Client: A tryptophan sits in an aspartate-rich loop at the binding site on this Bacillota tagatose-bisphosphate aldolase. The target sequence is: MKRENDGERTMWKWFRKKRITDGEIELILSGTSKDPDPEGWGNTFLYDILELKTGKIIGRCDLRLGNTKTLYIGGNIGYTVYVPYRGKHTAAKACKLLFDVARGFGVKQLIITCNPDNLASYRTCELAGCTLKEIVPVPLDHELYLQGDRYKAIFIKNLVESTD

The starting minibinder, 73 residues long, is: MKVPYKSPFDPERIKKYIKRLVREIKEEKEKSKKTGDKEFLEIIKKHLVRALIRYNKVTGGKIDPSKYKKLLE

Co-folded model of the target and the binder:
């Protein structure tokens, strides 16, 4: 038997303050944005990547929810790990944590993309457990084409639990 | 020195994108006069409108879209 006040407070804190961590890094929500263009970048959650052992912010990442043509090429996840902290698979760990966040929203599949010649990001996608679907030209009517990108490797992460 | 992260909602990134789109619209207007083909021009114009709206969303309305009215004609 529990007091209603304690149960409500615990459930409220769980929804509002669930820690996003694997014991080595933690994702700290730093902002949210929603693209008013329904074909744009969707609902975006922005995170600082905290290294727990040192207390330092070592990078940033974001989760972009939606299924638009913009997101197929741009991806549902963005990240950077600051140069002094690279080489520890941090981006892949951050991606795996973002997969858990997306599962909490009921998302069944995420897309992560990189330029095909960006070997570090390509490896990050493999380490995060994504499967390469295709390499495609960036469409002329895509924001990233207008910013200079020409090709994307499209990686898929299936979030639905399987027996595999 | 660290490399700043720039999401699609970073105001500095959107502002640089707007500046690039303005230049490309001006160049494409000249090309379309020679070719008669306005397809790419209209694509760039649409992206400028989208970028202006996104910029104002993230900045609370710091850019006046009417300043681009003649360019978008």
């Amino acid at each position: 038997m529990k007091r209603e006040n304690d149960g409500e407070r615990t459930m409220w804190k769980w929804f509002r303050k669930k820690r996003i961590t694997d014991g080595e890094i933690e994702l700290i929500l730093s902002g949210t944005s929603k693209d008013p263009d329904p074909e744009g970048w969707g609902n975006t959650f922005l995170y600082d990547i905290l290294e727990l052992k040192t207390g330092k912010i070592i990078g940033r990442c974001d989760l972009r929810l939606g299924n638009t043509k913009t997101l197929y090429i741009g991806g549902n996840i963005g990240y950077t790990v600051y140069v002094p902290y690279r080489g520890k698979h941090t981006a892949a760990k951050a991606c795996k944590l973002l997969f858990d966040v997306a599962r909490g929203f009921g998302v069944k599949q995420l897309i992560i993309t990189c330029n095909p010649d960006n070997l570090a990001s390509y490896r990050t996608c493999e380490l995060a457990g994504c499967t390469l679907k295709e390499i495609v030209p960036v469409p002329l009517d895509h924001e990233l084409y207008l910013q200079g990108d020409r090709y994307k490797a499209i990686f898929i992460k299936n979030l639905v639990e399987s027996t595999d | 020195m660290k490399v700043p992260y720039k999401s699609p909602f970073d105001p500095e990134r959107i502002k640089k994108y707007i500046k690039r789109l303005v230049r490309e619209i001006k160049e494409e207007k000249e090309k379309s006069k020679k070719t008669g083909d306005k397809e790419f021009l209209e694509i760039i114009k649409k992206h400028l409108v989208r970028a202006l709206i996104r910029y104002n969303k993230v900045t609370g309305g710091k850019i006046d879209p009417s300043k681009y009215k003649k360019l978008l004609e």

How does it sit?

Consultant: The binder's opening loop lies across the target's strands and that tryptophan, W41, while its first two helices meet the target's L140 to Q147 stretch. All structures and binding effects here are computed, not measured. Each round changes the template, meaning the best design so far.

Client: What does K57->R do in helix 2?

Consultant: Predicted affinity is essentially unchanged, so the template stays. Either long, basic side chain rests against the target's P36.

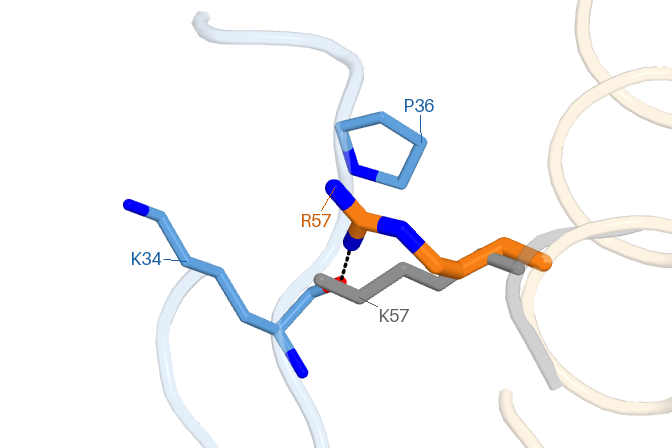
K57->R beside target K34 and P36, with the old side chain gray, the new one orange and target residues blue. Here and below, any dashes link polar atoms that lie close in one sampled model; the text goes by what most predictions agree on, which may be fewer bonds.

Client: And S7->R/R20->V, in the loop and helix 1?

Consultant: The pair is expected to hurt badly. No reliable pose emerges. S7 only grazes target L46 and D62, while R20 touches target L146 and Q147 and hydrogen-bonds to the L146 backbone. Crowding at 7 or lost reach at 20 could be responsible.

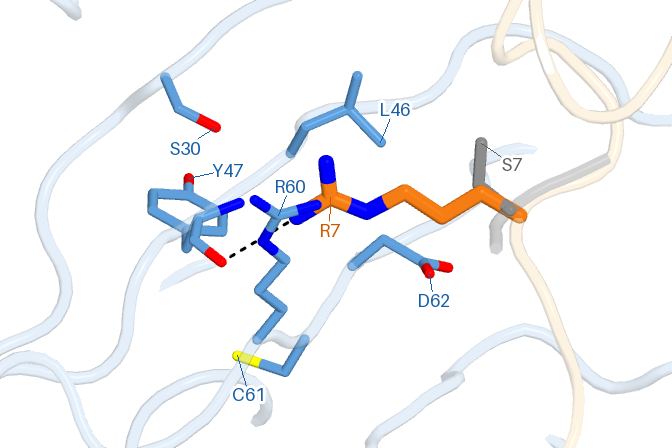
S7->R near target L46, R60 and D62.

Client: What about F9->R in the loop?

Consultant: Predicted affinity is far lower, with no dependable pose. F9 lies against target S33, K34, D35, W41 and T44, a niche that probably suits a nonpolar group better than a charge.

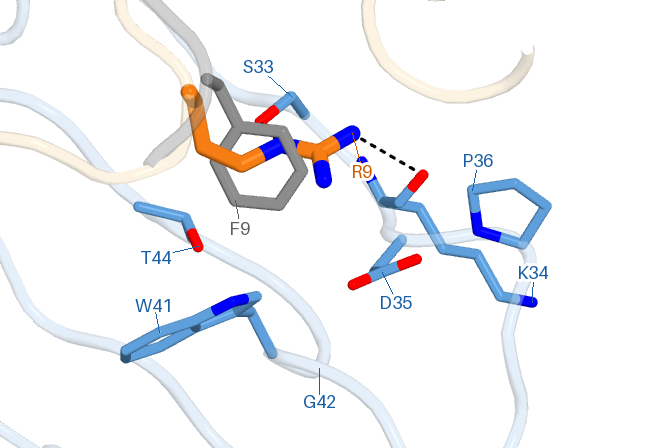
F9->R among target S33, D35, W41 and T44.

Client: How does Y5->F fare, earlier in that loop?

Consultant: Predicted affinity increases, making this the template. Y5 touches target R60, D62, Y79 and T80, hydrogen-bonding to D62. Without the hydroxyl, the ring settles against target L46, R60, C61 and D62, and binder S7 takes over bonding to D62. That rearrangement may explain the gain.

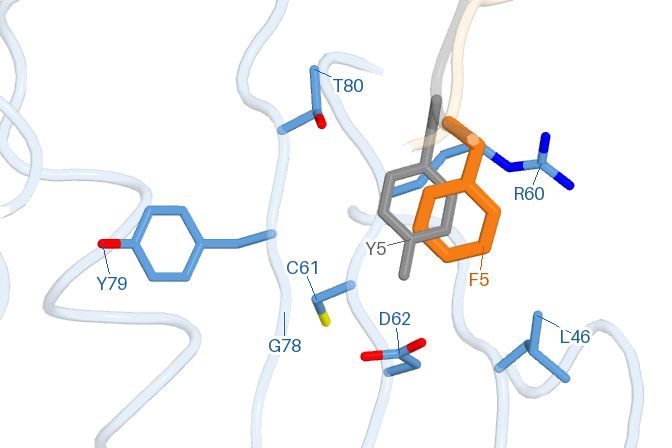
Y5->F with target L46, R60, C61 and D62.

Client: V3->E, near the N-terminus?

Consultant: The prediction is level, and the template stands. Valine touches target Y82 and glutamate finds no lasting partner, so that contact looks dispensable.

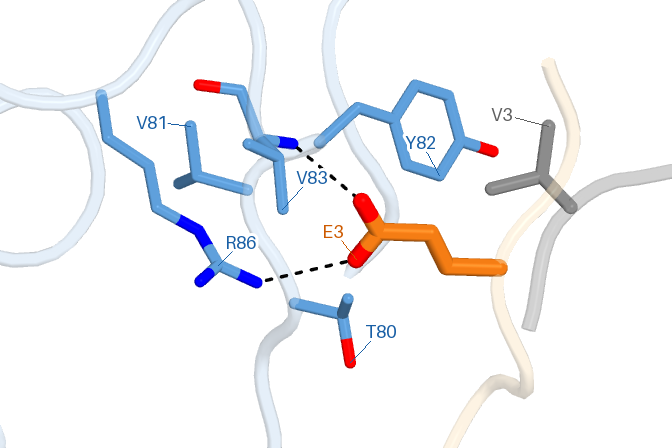
V3->E near target Y82, with the old binder overlaid on the new pose.

Client: Suppose it comes with a helix 1 swap, V3->E/L21->W?

Consultant: That is expected to be a much weaker binder. The pose becomes uncertain. Since V3->E alone is neutral, suspicion falls on tryptophan, probably too bulky where L21 meets target L146.

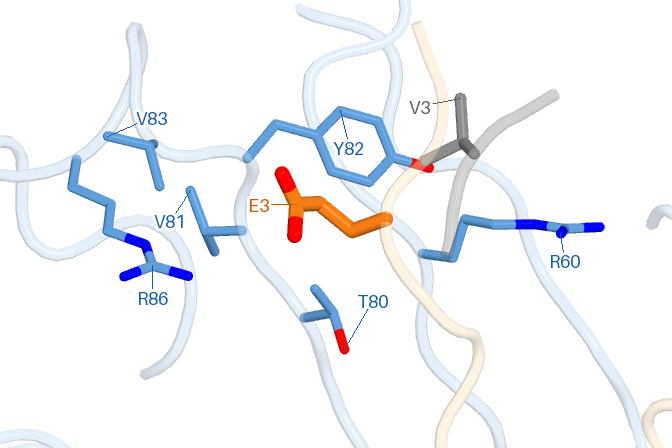
V3->E near target Y82, with the variant overlaid on the earlier pose.

Client: What happens with S7->Y/H47->W?

Consultant: It comes out far behind in the prediction, without a credible pose. S7 bonds to target D62; H47, in helix 2, bonds to the target's D141 backbone and nestles against H142, E143 and L146. Either large ring could disrupt a close polar fit.

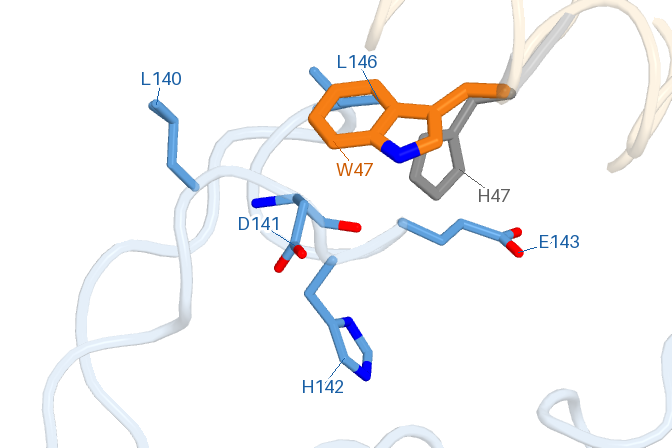
H47->W near target D141, H142, E143 and L146, with the variant overlaid on the earlier pose.

Client: And H47->R by itself?

Consultant: Predicted affinity decreases sharply, and again no pose is convincing. A positive charge might seem suited to target D141 and E143, but histidine's compact shape and backbone hydrogen bond apparently matter more.

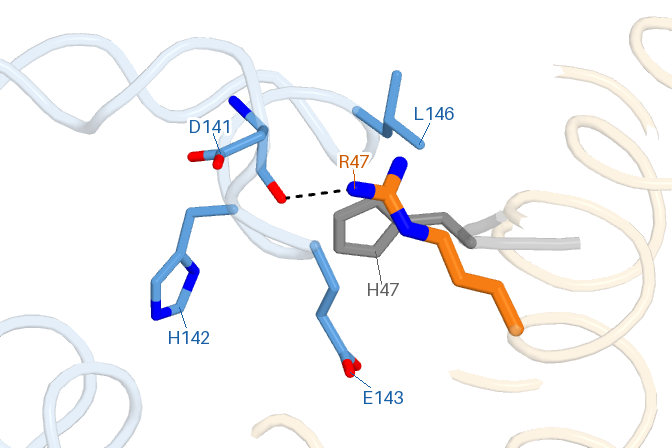
H47->R beside target D141, H142, E143 and L146.

Client: How about R20->K?

Consultant: Predicted affinity holds steady, so it isn't adopted. Lysine gives up arginine's hydrogen bonds to the target's L146 and Q147 backbone but still leans on Q147. Those bonds seem optional.

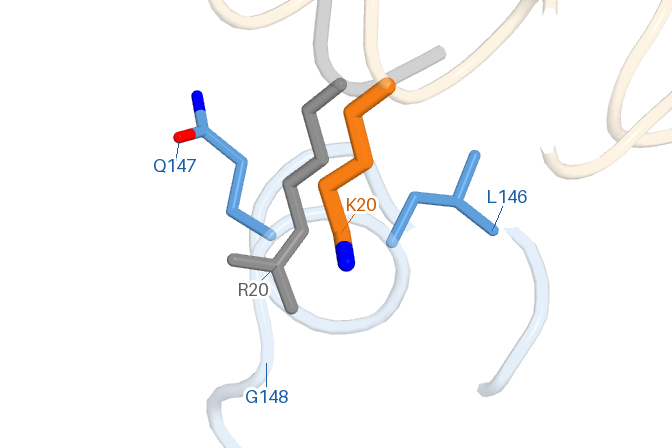
R20->K near target L146 and Q147.

Client: The same exchange in helix 2, R50->K?

Consultant: This is expected to help, and it joins the template. Both residues form a salt bridge with target D37, but lysine also packs against it. The shorter side chain may fit that gap more snugly.

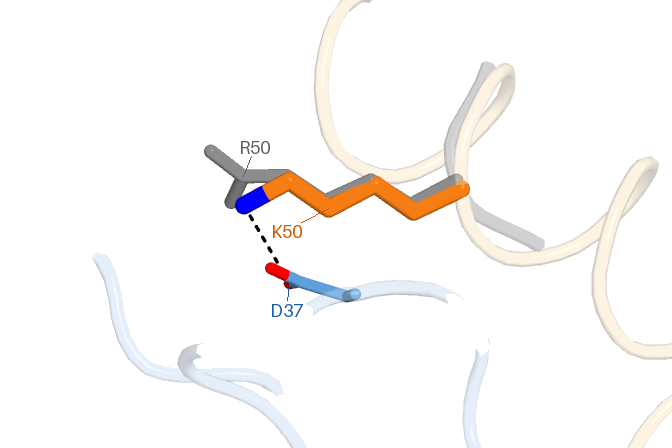
R50->K facing target D37.

Client: What does R13->E do in helix 1?

Consultant: Predicted affinity is lower. In the template R13 merely brushes target L144 and Q147, and glutamate holds no contact. Contacts explain little, though a negative charge may be unwelcome near target E143.

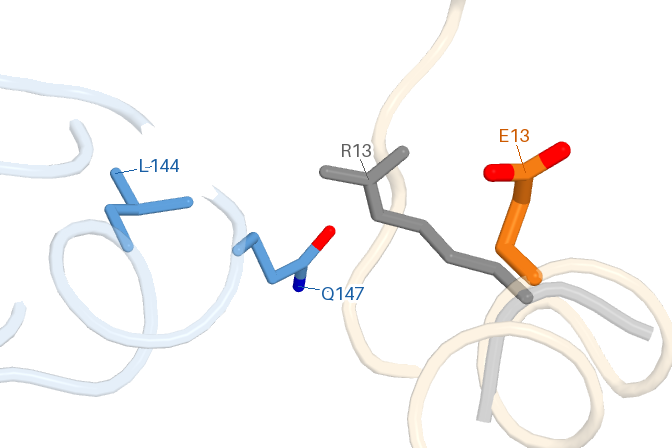
R13->E near target L144 and Q147.

Client: And F40->L/V58->I, both in helix 2?

Consultant: Together they come out far behind in the prediction. F40 covers target L140, Y145 and L146, whereas leucine makes no stable contact, and position 58 loses its faint touch on target S33. The binder shifts, loosening K50's packing on target D37. Losing the ring's hydrophobic cover is the likelier cause, though neither swap is isolated.

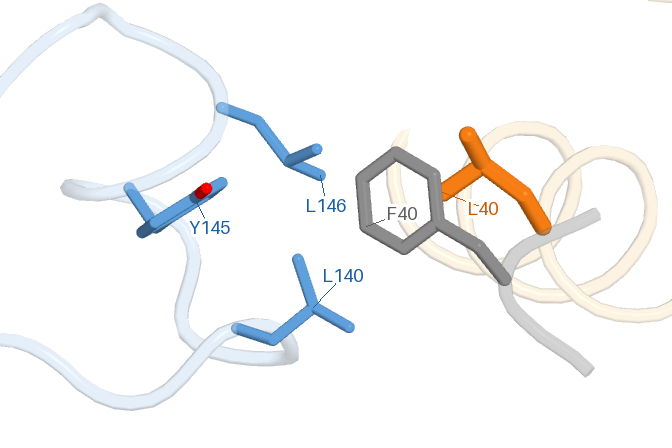
F40->L near target L140, Y145 and L146.

Client: What about V3->S?

Consultant: Predicted affinity barely moves, leaving the template as is. Like glutamate, serine lets go of target Y82 at no apparent cost.

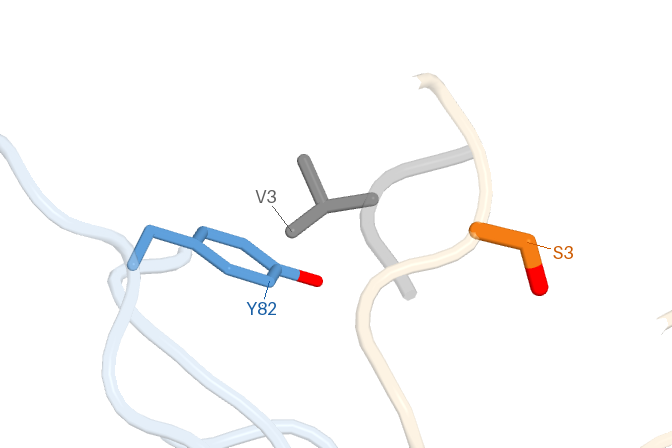
V3->S near target Y82.

Client: I43->Y, in helix 2?

Consultant: It is expected to be a weaker binder. Isoleucine rests on target D141; tyrosine bonds to that residue's backbone and reaches target L146. But the pose moves, pulling binder P8 off target R64 and binder F9 off target S33 and K34. The extra bulk seems to cost more than its new contacts return.

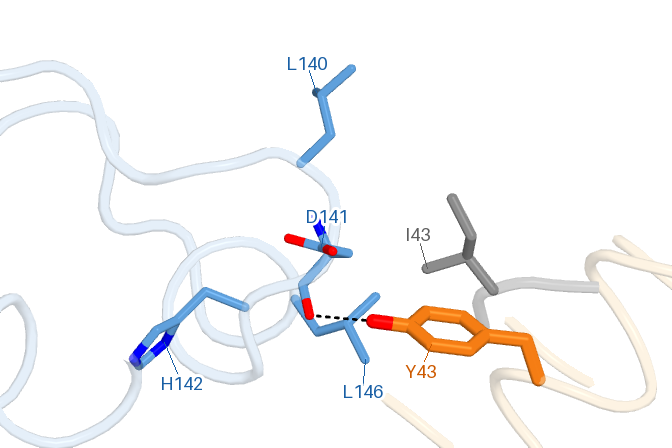
I43->Y with target L140, D141 and L146.

Client: How does Y17->R do in helix 1?

Consultant: Predicted affinity decreases steeply. Tyrosine lies on target E143 and Q147. Arginine gains a salt bridge to E143 but leaves Q147, and the binder loses its links from S7 to target D62 and from D10 to target R60. The flat ring may help seat the whole binder.

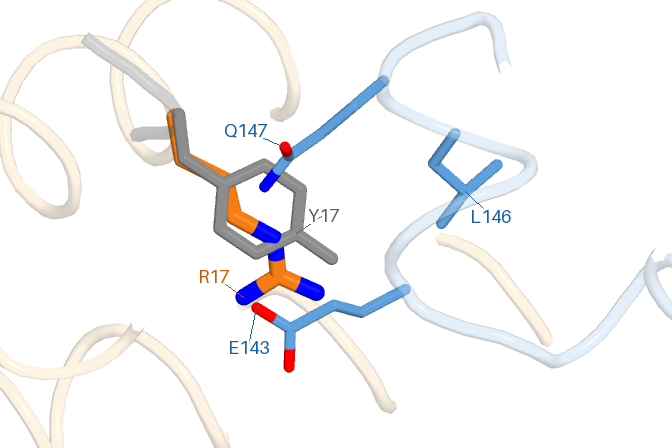
Y17->R beside target E143 and Q147.

Client: And F9->M/E24->M, in the loop and helix 1?

Consultant: The pair comes out ahead in the prediction and becomes the template. M9 keeps target S33, D35 and T44 while releasing K34 and W41, and binder R54 now packs against target D35 and W41. M24 reaches target L146, where glutamate had no steady partner. Flexible, uncharged side chains plausibly suit both spots, but the credit can't be divided.

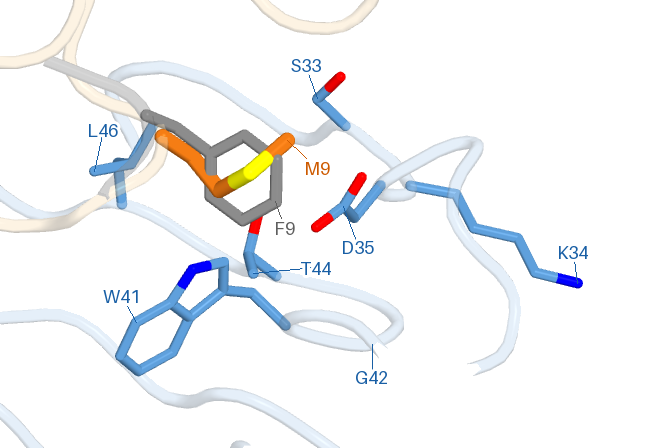
F9->M among target S33, D35, W41 and T44.

Client: What does Y17->F change?

Consultant: Predicted affinity is about the same, so tyrosine stays. Phenylalanine keeps target E143 and Q147 and adds L146, suggesting that the ring matters more than the hydroxyl.

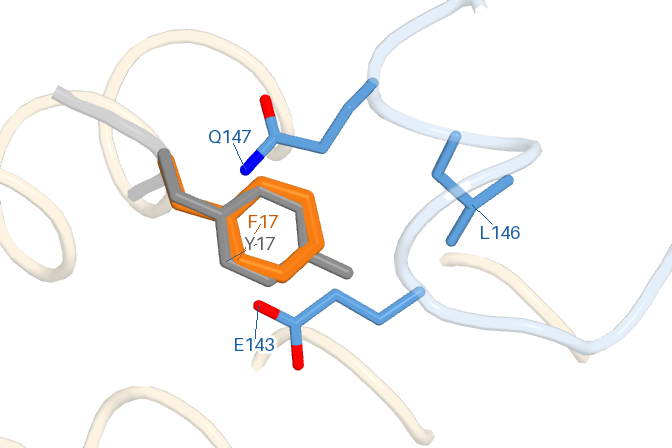
Y17->F with target E143, L146 and Q147.

Client: D10->N, in the loop?

Consultant: The prediction shows no real difference, and D10 remains. Its salt bridge with target R60 fades to a glancing touch with asparagine, so that charge pair probably contributes little.

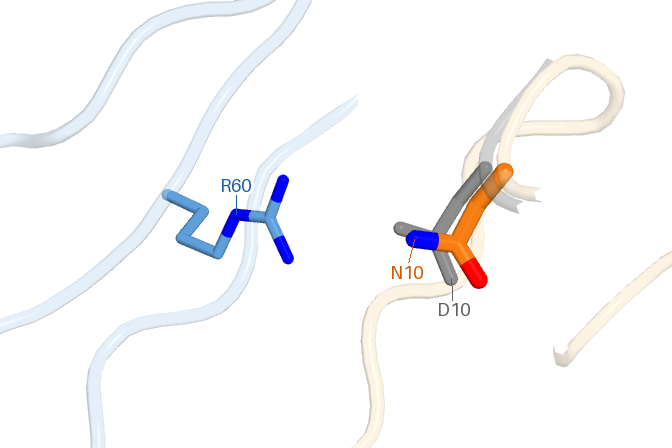
D10->N facing target R60.

Client: And M24->Q?

Consultant: It ties in the prediction, so M24 is retained. Glutamine trades packing on target L146 for a hydrogen bond to its backbone, apparently an even exchange.

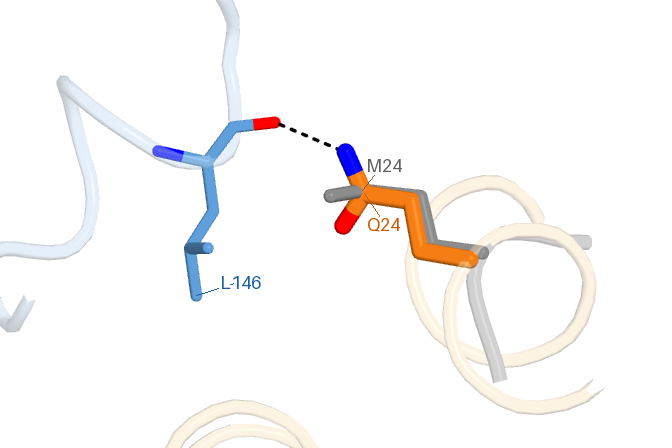
M24->Q beside target L146.

Client: Which design is best overall?

Consultant: The one carrying Y5->F/F9->M/E24->M/R50->K. Its predicted affinity is far higher than the starting design's, and its interface is modelled with confidence. Its sequence is: MKVPFKSPMDPERIKKYIKRLVRMIKEEKEKSKKTGDKEFLEIIKKHLVKALIRYNKVTGGKIDPSKYKKLLE

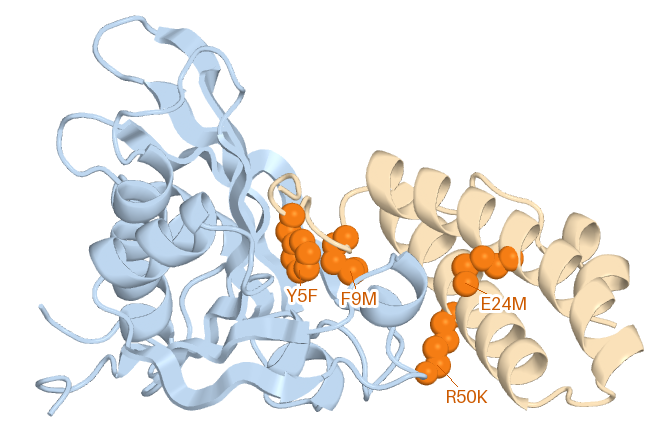
The final complex, with the target pale blue, the binder pale orange and side chains that differ from the start as orange spheres.

Client: So what does this target want?

Consultant: The predictions favor surrounding target L146 with binder L21, F40 and H47, the histidine also bonding to the target's D141 backbone. Nearby, they favor an aromatic ring at binder position 17, isoleucine over tyrosine at 43, and methionine or glutamine at 24. In the binder's loop, they favor phenylalanine at 5, a small serine at 7 bonding to target D62, and a nonpolar side chain at 9. The target's acids pair with binder K50, at D37, and R54, at D35 and E143. Binder positions 3, 10, 20 and 57 tolerate modest swaps.

The predictions argue against arginine at 9, 17 or 47, even with target acids close by, and against glutamate at 13. Extra bulk at 21 or 43 and a smaller side chain at 40 also look best avoided.